Engineer: The target is the chi subunit of DNA polymerase III from Burkholderiales: MTLHVSFYSDAADPLHFACRLIRRALASGKPVGVCVDAAQATRLDELLWSFDAAEFIPHRRWDGATAPAPGEVLLVDDAARLPHRGLLLNLRDDMPSDALAFERVLEVIGQAPERVQAGRARYRVYQQSGAKLDHFSAAG

The starting binder is a nanobody: QVQLVESGGGLVRTGGSLRLSCAASGSTSGLGGIKWYRQAPGLQREWIATIDNEGDVDYASSVEGRFTGSRENEETVYLYLNNLEPEDTAVYYCEVTNWVEDETYWGQGTQVTVSS

This is the structural model for those sequences.
């Protein structure tokens, strides 16, 4: 199966956009993981808790052991640690480990020039690896 | 390299309809949504619609409700122009950006002329 990568560029608030994207990704019924550094993981956890009180998004930092509940979003600092290879939302500048084994990768790119530069570098790696690439604006 | 070709323009009476198409060719992998612009004589080019890669359409308020965008496939979109009025007379262009290369491509344009 060919990896499908979707880039969402020009996000004014990447973590808030990520919450919306996670909600949409969960609607697919596939397992969802988020690759995020520790500082951003704390902020994302807070946002997911408060994002929509009526439709709670189950989530936790992955501990490597306890079986996840159905529909539970797992936060990791290294995509290879995920117990699944379904949907991966990447919020880090690094190329996600084991990225080509995932069914789909969602890349959220903020507006800072260094984030754009790092995102374009990952785009080229995915492209050279034969992934199917799509691009969308996250500005709106 | 990407080439965009618009077609479907022509002369139509007030109240008439046209279907414009925009076809992309070349290195089309990774392109963003296709945007429609128009330029009336003596005026600046005006954004009128964006059709994203999933087929969702965003419209300028000047055309919302009268114009409808759709996506046929990864390379081809349509813009349906309904209830045309003389002020819709313009050259209609499509535009697409390759985000990773930071390059923008324009078509040559297709003329729409709405007579009284």
């Amino acid at each position: 199966m060919t990896l499908h990568v979707s880039f969402y560029s020009d996000a004014a608030d990447p973590l808030h956009f990520a919450c919306r994207l996670i909600r949409r990704a969960l609607a697919s019924g596939k397992p969802v993981g988020v690759c995020v550094d520790a500082a951003q993981a704390t902020r994302l956890d807070e946002l997911l808790w408060s994002f929509d009180a009526a439709e709670f998004i189950p989530h936790r930092r992955w501990d490597g052991a306890t079986a996840p509940a159905p529909g539970e979003v797992l936060l990791v600092d290294d995509a290879a640690r995920l117990p699944h290879r379904g949907l991966l939302l990447n919020l880090r500048d690094d190329m996600p480990s084991d990225a080509l084994a995932f069914e789909r990768v969602l890349e959220v790119i903020g507006q800072a020039p260094e984030r754009v530069q790092a995102g374009r570098a990952r785009y080229r790696v995915y492209q050279q690896s034969g992934a199917k690439l799509d691009h969308f604006s996250a500005a709106g | 390299q990407v080439q965009l070709v618009e077609s479907g323009g022509g002369l139509v009476r007030t109240g008439g309809s046209l279907r414009l198409s925009c076809a992309a060719s070349g290195s089309t992998s990774g392109l963003g949504g296709i945007k429609w612009y128009r330029q009336a004589p003596g005026l600046q080019r005006e954004w009128i619609a964006t059709i994203d890669n999933e087929g969702d359409v965003d419209y300028a308020s000047s055309v919302e409700g009268r114009f409808t965008g759709s996506r046929e496939n990864e390379e081809t979109v349509y813009l349906y122009l309904n209830n045309l009025e003389p002020e819709d007379t313009a050259v209609y262009y499509c535009e697409v950006t390759n985000w990773v290369e930071d390059e923008t491509y324009w078509g040559q344009g297709t003329q729409v002329t709405v007579s009284s």

Numbering runs sequentially along each chain. How does the nanobody sit?

Analyst: The structures and binding effects here all come from computation, not experiment. In CDR3, W99 lies against target F7, S9, I109, G119, R120, Y123 and H135. Binder V100 follows it along the target helix, while E101 and D102 form salt bridges with target R124 and R120. In CDR2, N53 and E54 touch target F136, and E54 pairs with target R24.

Engineer: V100 rests on target R120, Y123 and R124. How is binding affected by V100G?

Analyst: Positively, in the prediction, so this becomes the reference. G100 keeps only the backbone hydrogen bond to R124. The pose shifts: binder G30 bonds to target Y123 and Q127, and binder G33 to target D134, while CDR2 gives up several contacts. Removing the side chain probably lets the loops settle differently.

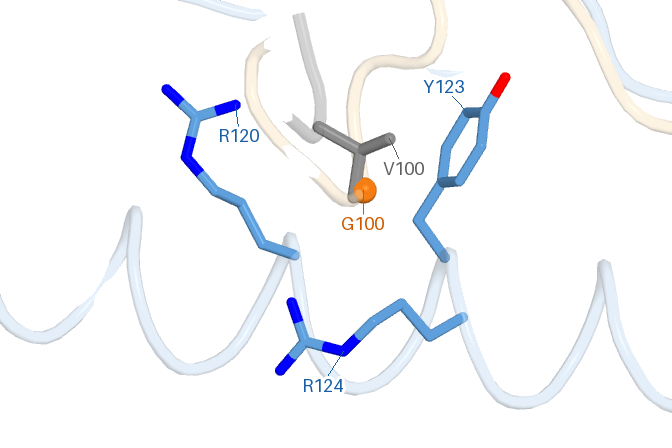
V100G beside target R120, Y123 and R124, with the old side chain gray, the new residue orange and the target blue. Only one of the repeated predictions is pictured each time, with dashes for its possible hydrogen bonds; the text counts only contacts that most of the models share.

Engineer: W99 spans the target's strands and helix, from F7 to Y123. How does W99D alter the interaction?

Analyst: The predicted interaction is greatly diminished. The nanobody adopts another pose, with D99 meeting target Y8, F136 and R24. A small, charged group is probably a poor occupant of that largely nonpolar pocket.

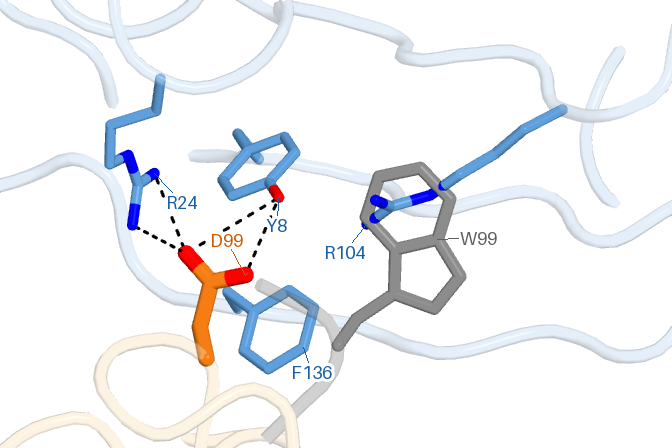
W99D near target Y8, R24, R104 and F136, with the old binder laid onto the new pose.

Engineer: I'm deciding whether to order W99I, at the same pocket. Better or worse than the reference?

Analyst: Far worse; predicted binding drops sharply. I99 still touches target F7, R120, Y123 and H135, but misses S9, I109, V116 and G119. Hydrophobicity alone seems insufficient without the indole's reach.

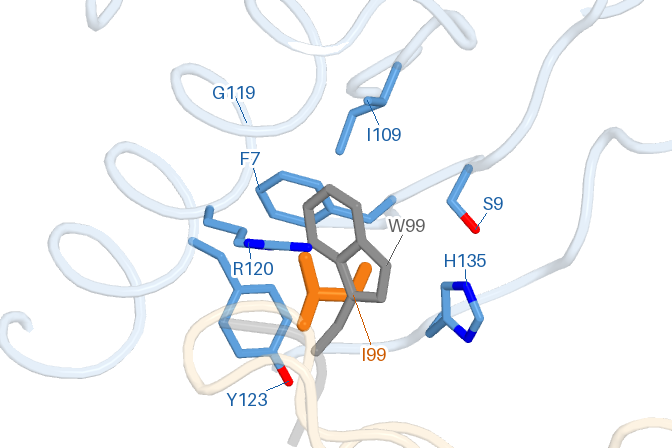
W99I among target F7, S9, I109, G119, R120, Y123 and H135.

Engineer: D58 has no steady contact, and E101 pairs with target R124. Would D58W+E101Y make a stronger or weaker binder?

Analyst: Stronger, as modelled, and both carry forward. W58 lies on target R24 and F136, and Y101 on R124. Aromatic rings pack well against arginine, which may outweigh the lost salt bridge, though neither substitution can be credited alone.

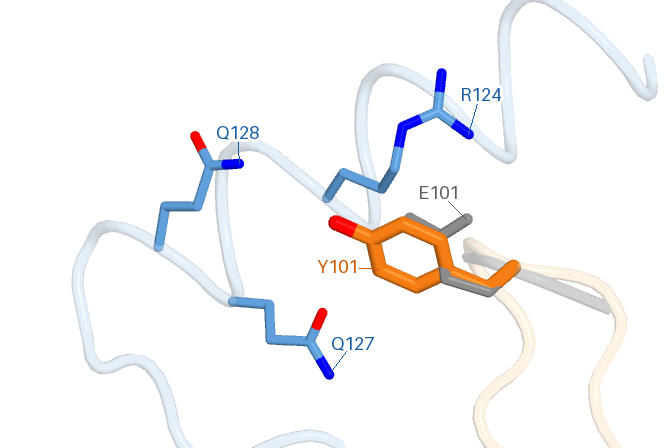
E101Y beside target R124, Q127 and Q128.

Engineer: D102 forms a salt bridge with target R120. Up, down or flat after D102N?

Analyst: Predicted binding is flat, so D102 stays. N102 touches and hydrogen-bonds to R120, suggesting that a neutral polar partner is enough.

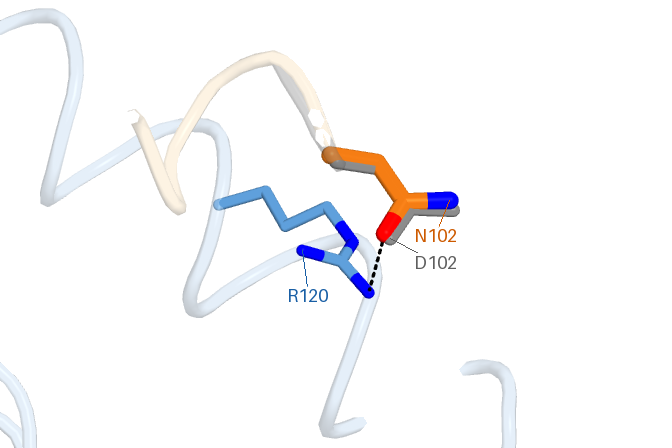
D102N beside target R120.

Engineer: G32 and T97 only graze the target near Y123 and H135, while Y101 and D102 hold target R124 and R120. What does G32R+T97K+Y101W+D102S do to binding?

Analyst: It has a large negative effect in the model. R32 only brushes target L133, K97 contacts Y123 and H135, W101 stays on R124, and S102 bonds to R120. These contacts don't explain the drop, though added positive charge may suit this arginine-rich face poorly.

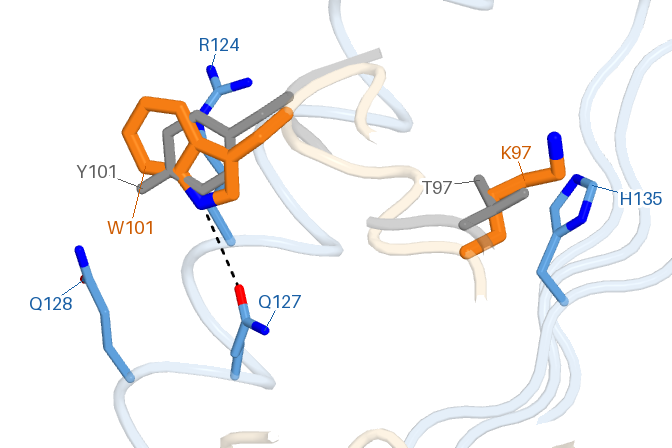
Y101W and T97K near target R124, Q127, Q128 and H135.

Engineer: E54 now lies against target H4 and K132. How does E54R change the interaction?

Analyst: It leaves the computed interaction essentially unaltered, and the reference stands. R54 touches target H4 and R104, close to the latter's like charge. Binder E74 gains a salt bridge with target K132, so gains and costs may cancel.

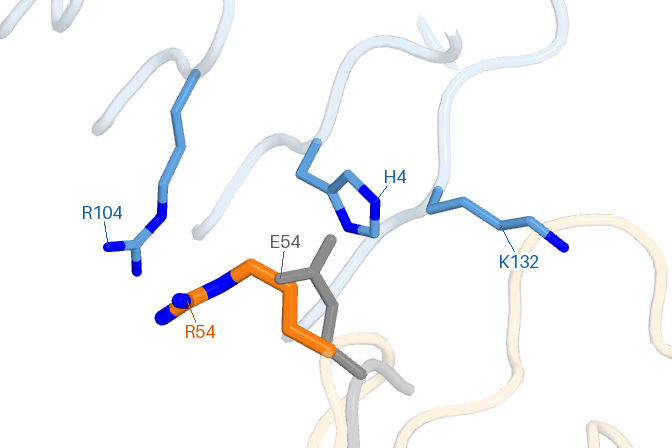
E54R near target H4, R104 and K132.

Engineer: Besides that E54 contact, W58 covers target R24 and F136, and G100 and Y101 engage target R124. Would E54K+W58D+G100V+Y101T bind better or worse?

Analyst: Much worse, by prediction. The pose shifts, with K54 on target F136 and V100 on Y123 and R124, while D58 and T101 have no steady partner. This removes all the earlier gains together, which plausibly matters, but blame can't be apportioned.

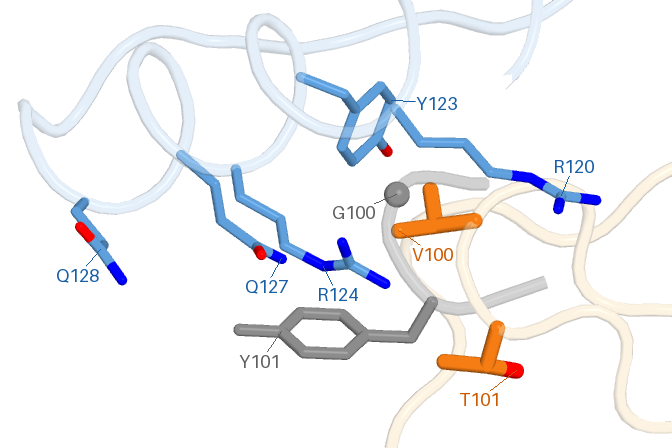
G100V and Y101T near target R120, Y123, R124, Q127 and Q128.

Engineer: N53 touches target K132 and bonds to L133 and D134, and E54 still meets H4 and K132. Is N53T+E54R stronger or weaker?

Analyst: Weaker, in the model. T53 keeps the bonds to D134 but loses K132 and L133, and R54 sits near target R104 without packing on it. Since E54R alone is neutral, threonine's shorter reach may be the cost in this setting.

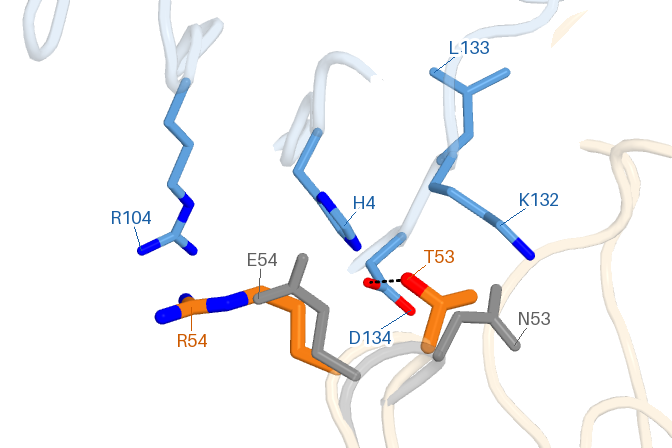
N53T and E54R near target H4, R104, K132, L133 and D134.

Engineer: D52 sits against target D134, a like charge. Up, down or flat after D52K?

Analyst: Down, as computed. K52 touches target D134 and F136 but approaches R24, and binder N53 loses a hydrogen bond to D134. The reversal seems to exchange one repulsion for another while disturbing its neighbor.

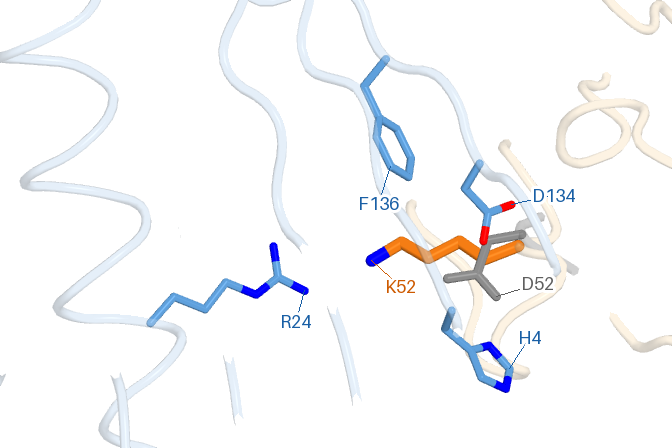
D52K near target H4, R24, D134 and F136.

Engineer: S29 has no steady contact, and E54 lies on target H4 and K132. How does S29N+E54R affect binding?

Analyst: Negatively, according to the prediction. N29 bonds to target Q127, A131 and L133, but the pose shifts and R54 lands on F136, near the positive R24. Binder G33 and K35 lose bonds to target D134 and H135, perhaps outweighing the gains.

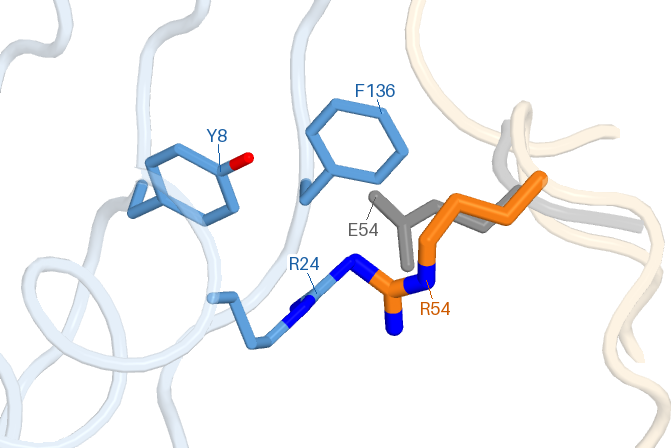
E54R near target Y8, R24 and F136, with the old binder laid onto the new pose.

Engineer: T28, like S29, has no steady partner, while N53 and E54 contact the target around H4 and K132 to D134. What does T28L+S29N+N53T+E54R do to the interaction?

Analyst: The modelled interaction is enhanced, making this the reference. N29 engages target Q127, T53 bonds to H4 and D134, and R54 rests on H4 and R104. Binder G30 pairs backbones with target L133, and binder L31 reaches target Y123. L28 has no steady contact but might shape CDR1. Since two pairs drawn from this set fare worse, the benefit appears to depend on the combination.

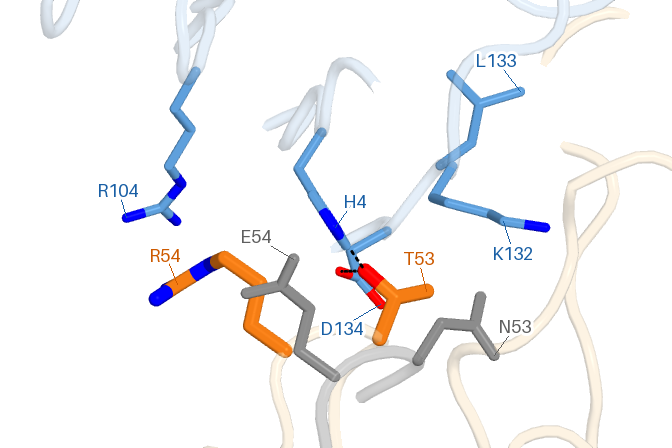
N53T and E54R beside target H4, R104, K132, L133 and D134.

Engineer: G30 makes that backbone bond with target L133. If I order G30H, should I expect better or worse binding?

Analyst: Worse; predicted binding drops. H30 loses the bond and only skims target Q127, while binder N29 and L31 lose their contacts. Glycine probably permits a loop shape that histidine disfavors.

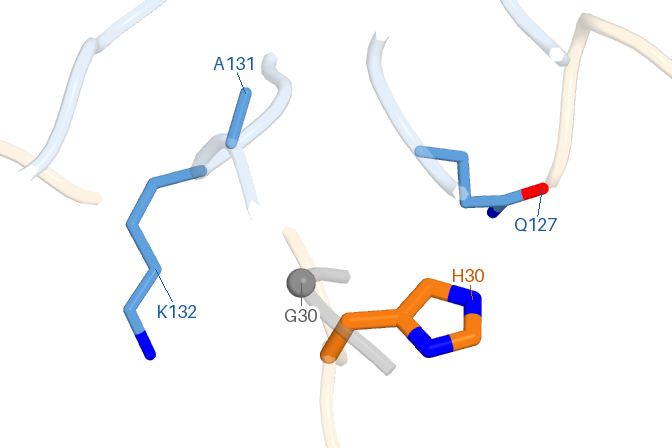
G30H near target Q127, A131 and K132.

Engineer: L31 touches target Y123, T53 bonds to H4 and D134, W99 fills the pocket, and G100 bonds to R124. Is L31W+T53H+W99E+G100Y stronger or weaker?

Analyst: Far weaker, as predicted. The nanobody docks differently, with H53 at target D10, E99 at R24, Y100 at F17, and W31 without a steady partner. Losing W99 is a likely contributor, given its single substitutions, though this candidate doesn't isolate it.

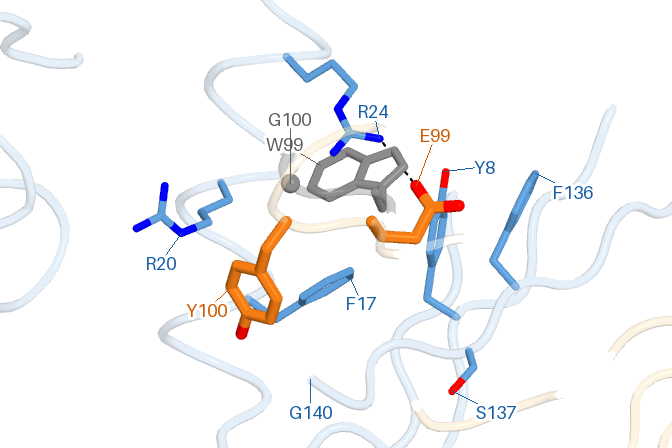
W99E and G100Y near target Y8, F17, R20, R24, F136, S137 and G140, with the old binder laid onto the new pose.

Engineer: R54 rests on target H4 and R104, and G100 bonds to R124. Up, down or flat after R54K+G100V?

Analyst: Steeply down, in the prediction. K54 moves to target F136, near R24. V100 touches target R120, Y123 and R124 but lacks the backbone bond, and several CDR1 contacts go. That fits the earlier preference for glycine, although lysine may share the blame.

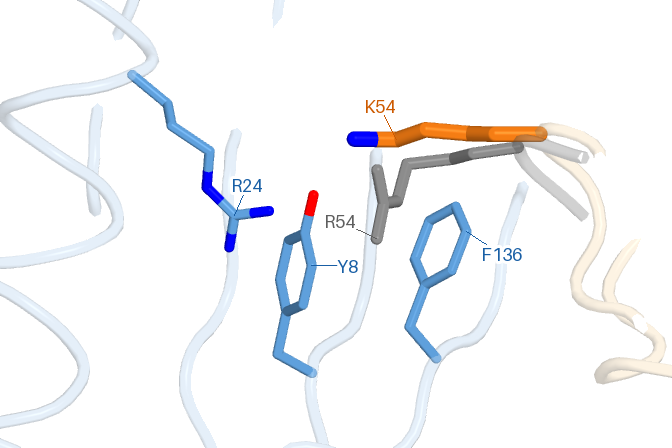
R54K near target Y8, R24 and F136, with the old binder laid onto the new pose.

Engineer: Which design comes out best overall?

Analyst: The one carrying T28L+S29N+N53T+E54R+D58W+V100G+E101Y, with a confidently modelled interface and predicted binding far above the start: QVQLVESGGGLVRTGGSLRLSCAASGSLNGLGGIKWYRQAPGLQREWIATIDTRGDVWYASSVEGRFTGSRENEETVYLYLNNLEPEDTAVYYCEVTNWGYDETYWGQGTQVTVSS

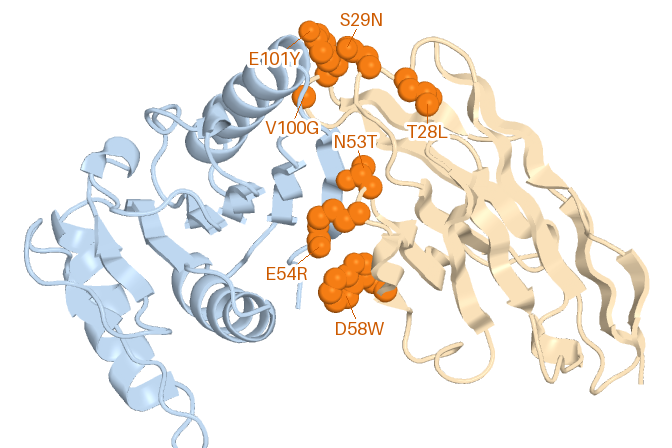
The whole final complex, with the target pale blue, the binder pale orange and side chains that differ from the start as orange spheres.

Engineer: What does this target want from a binder?

Analyst: The predictions favor tryptophan at 99, filling the pocket between target F7, I109, R120, Y123 and H135. They favor glycine at 100 and 30, whose backbones bond to target R124 and L133. Aromatics at 58 and 101 help as a pair, lying against target arginines, and 102 accepts aspartate or asparagine opposite target R120. N29, T53 and R54 are favored only as a set with L28.

The predictions argue against smaller or acidic residues at 99, bulk at 30 or 100, and positive side chains that end up near target R24.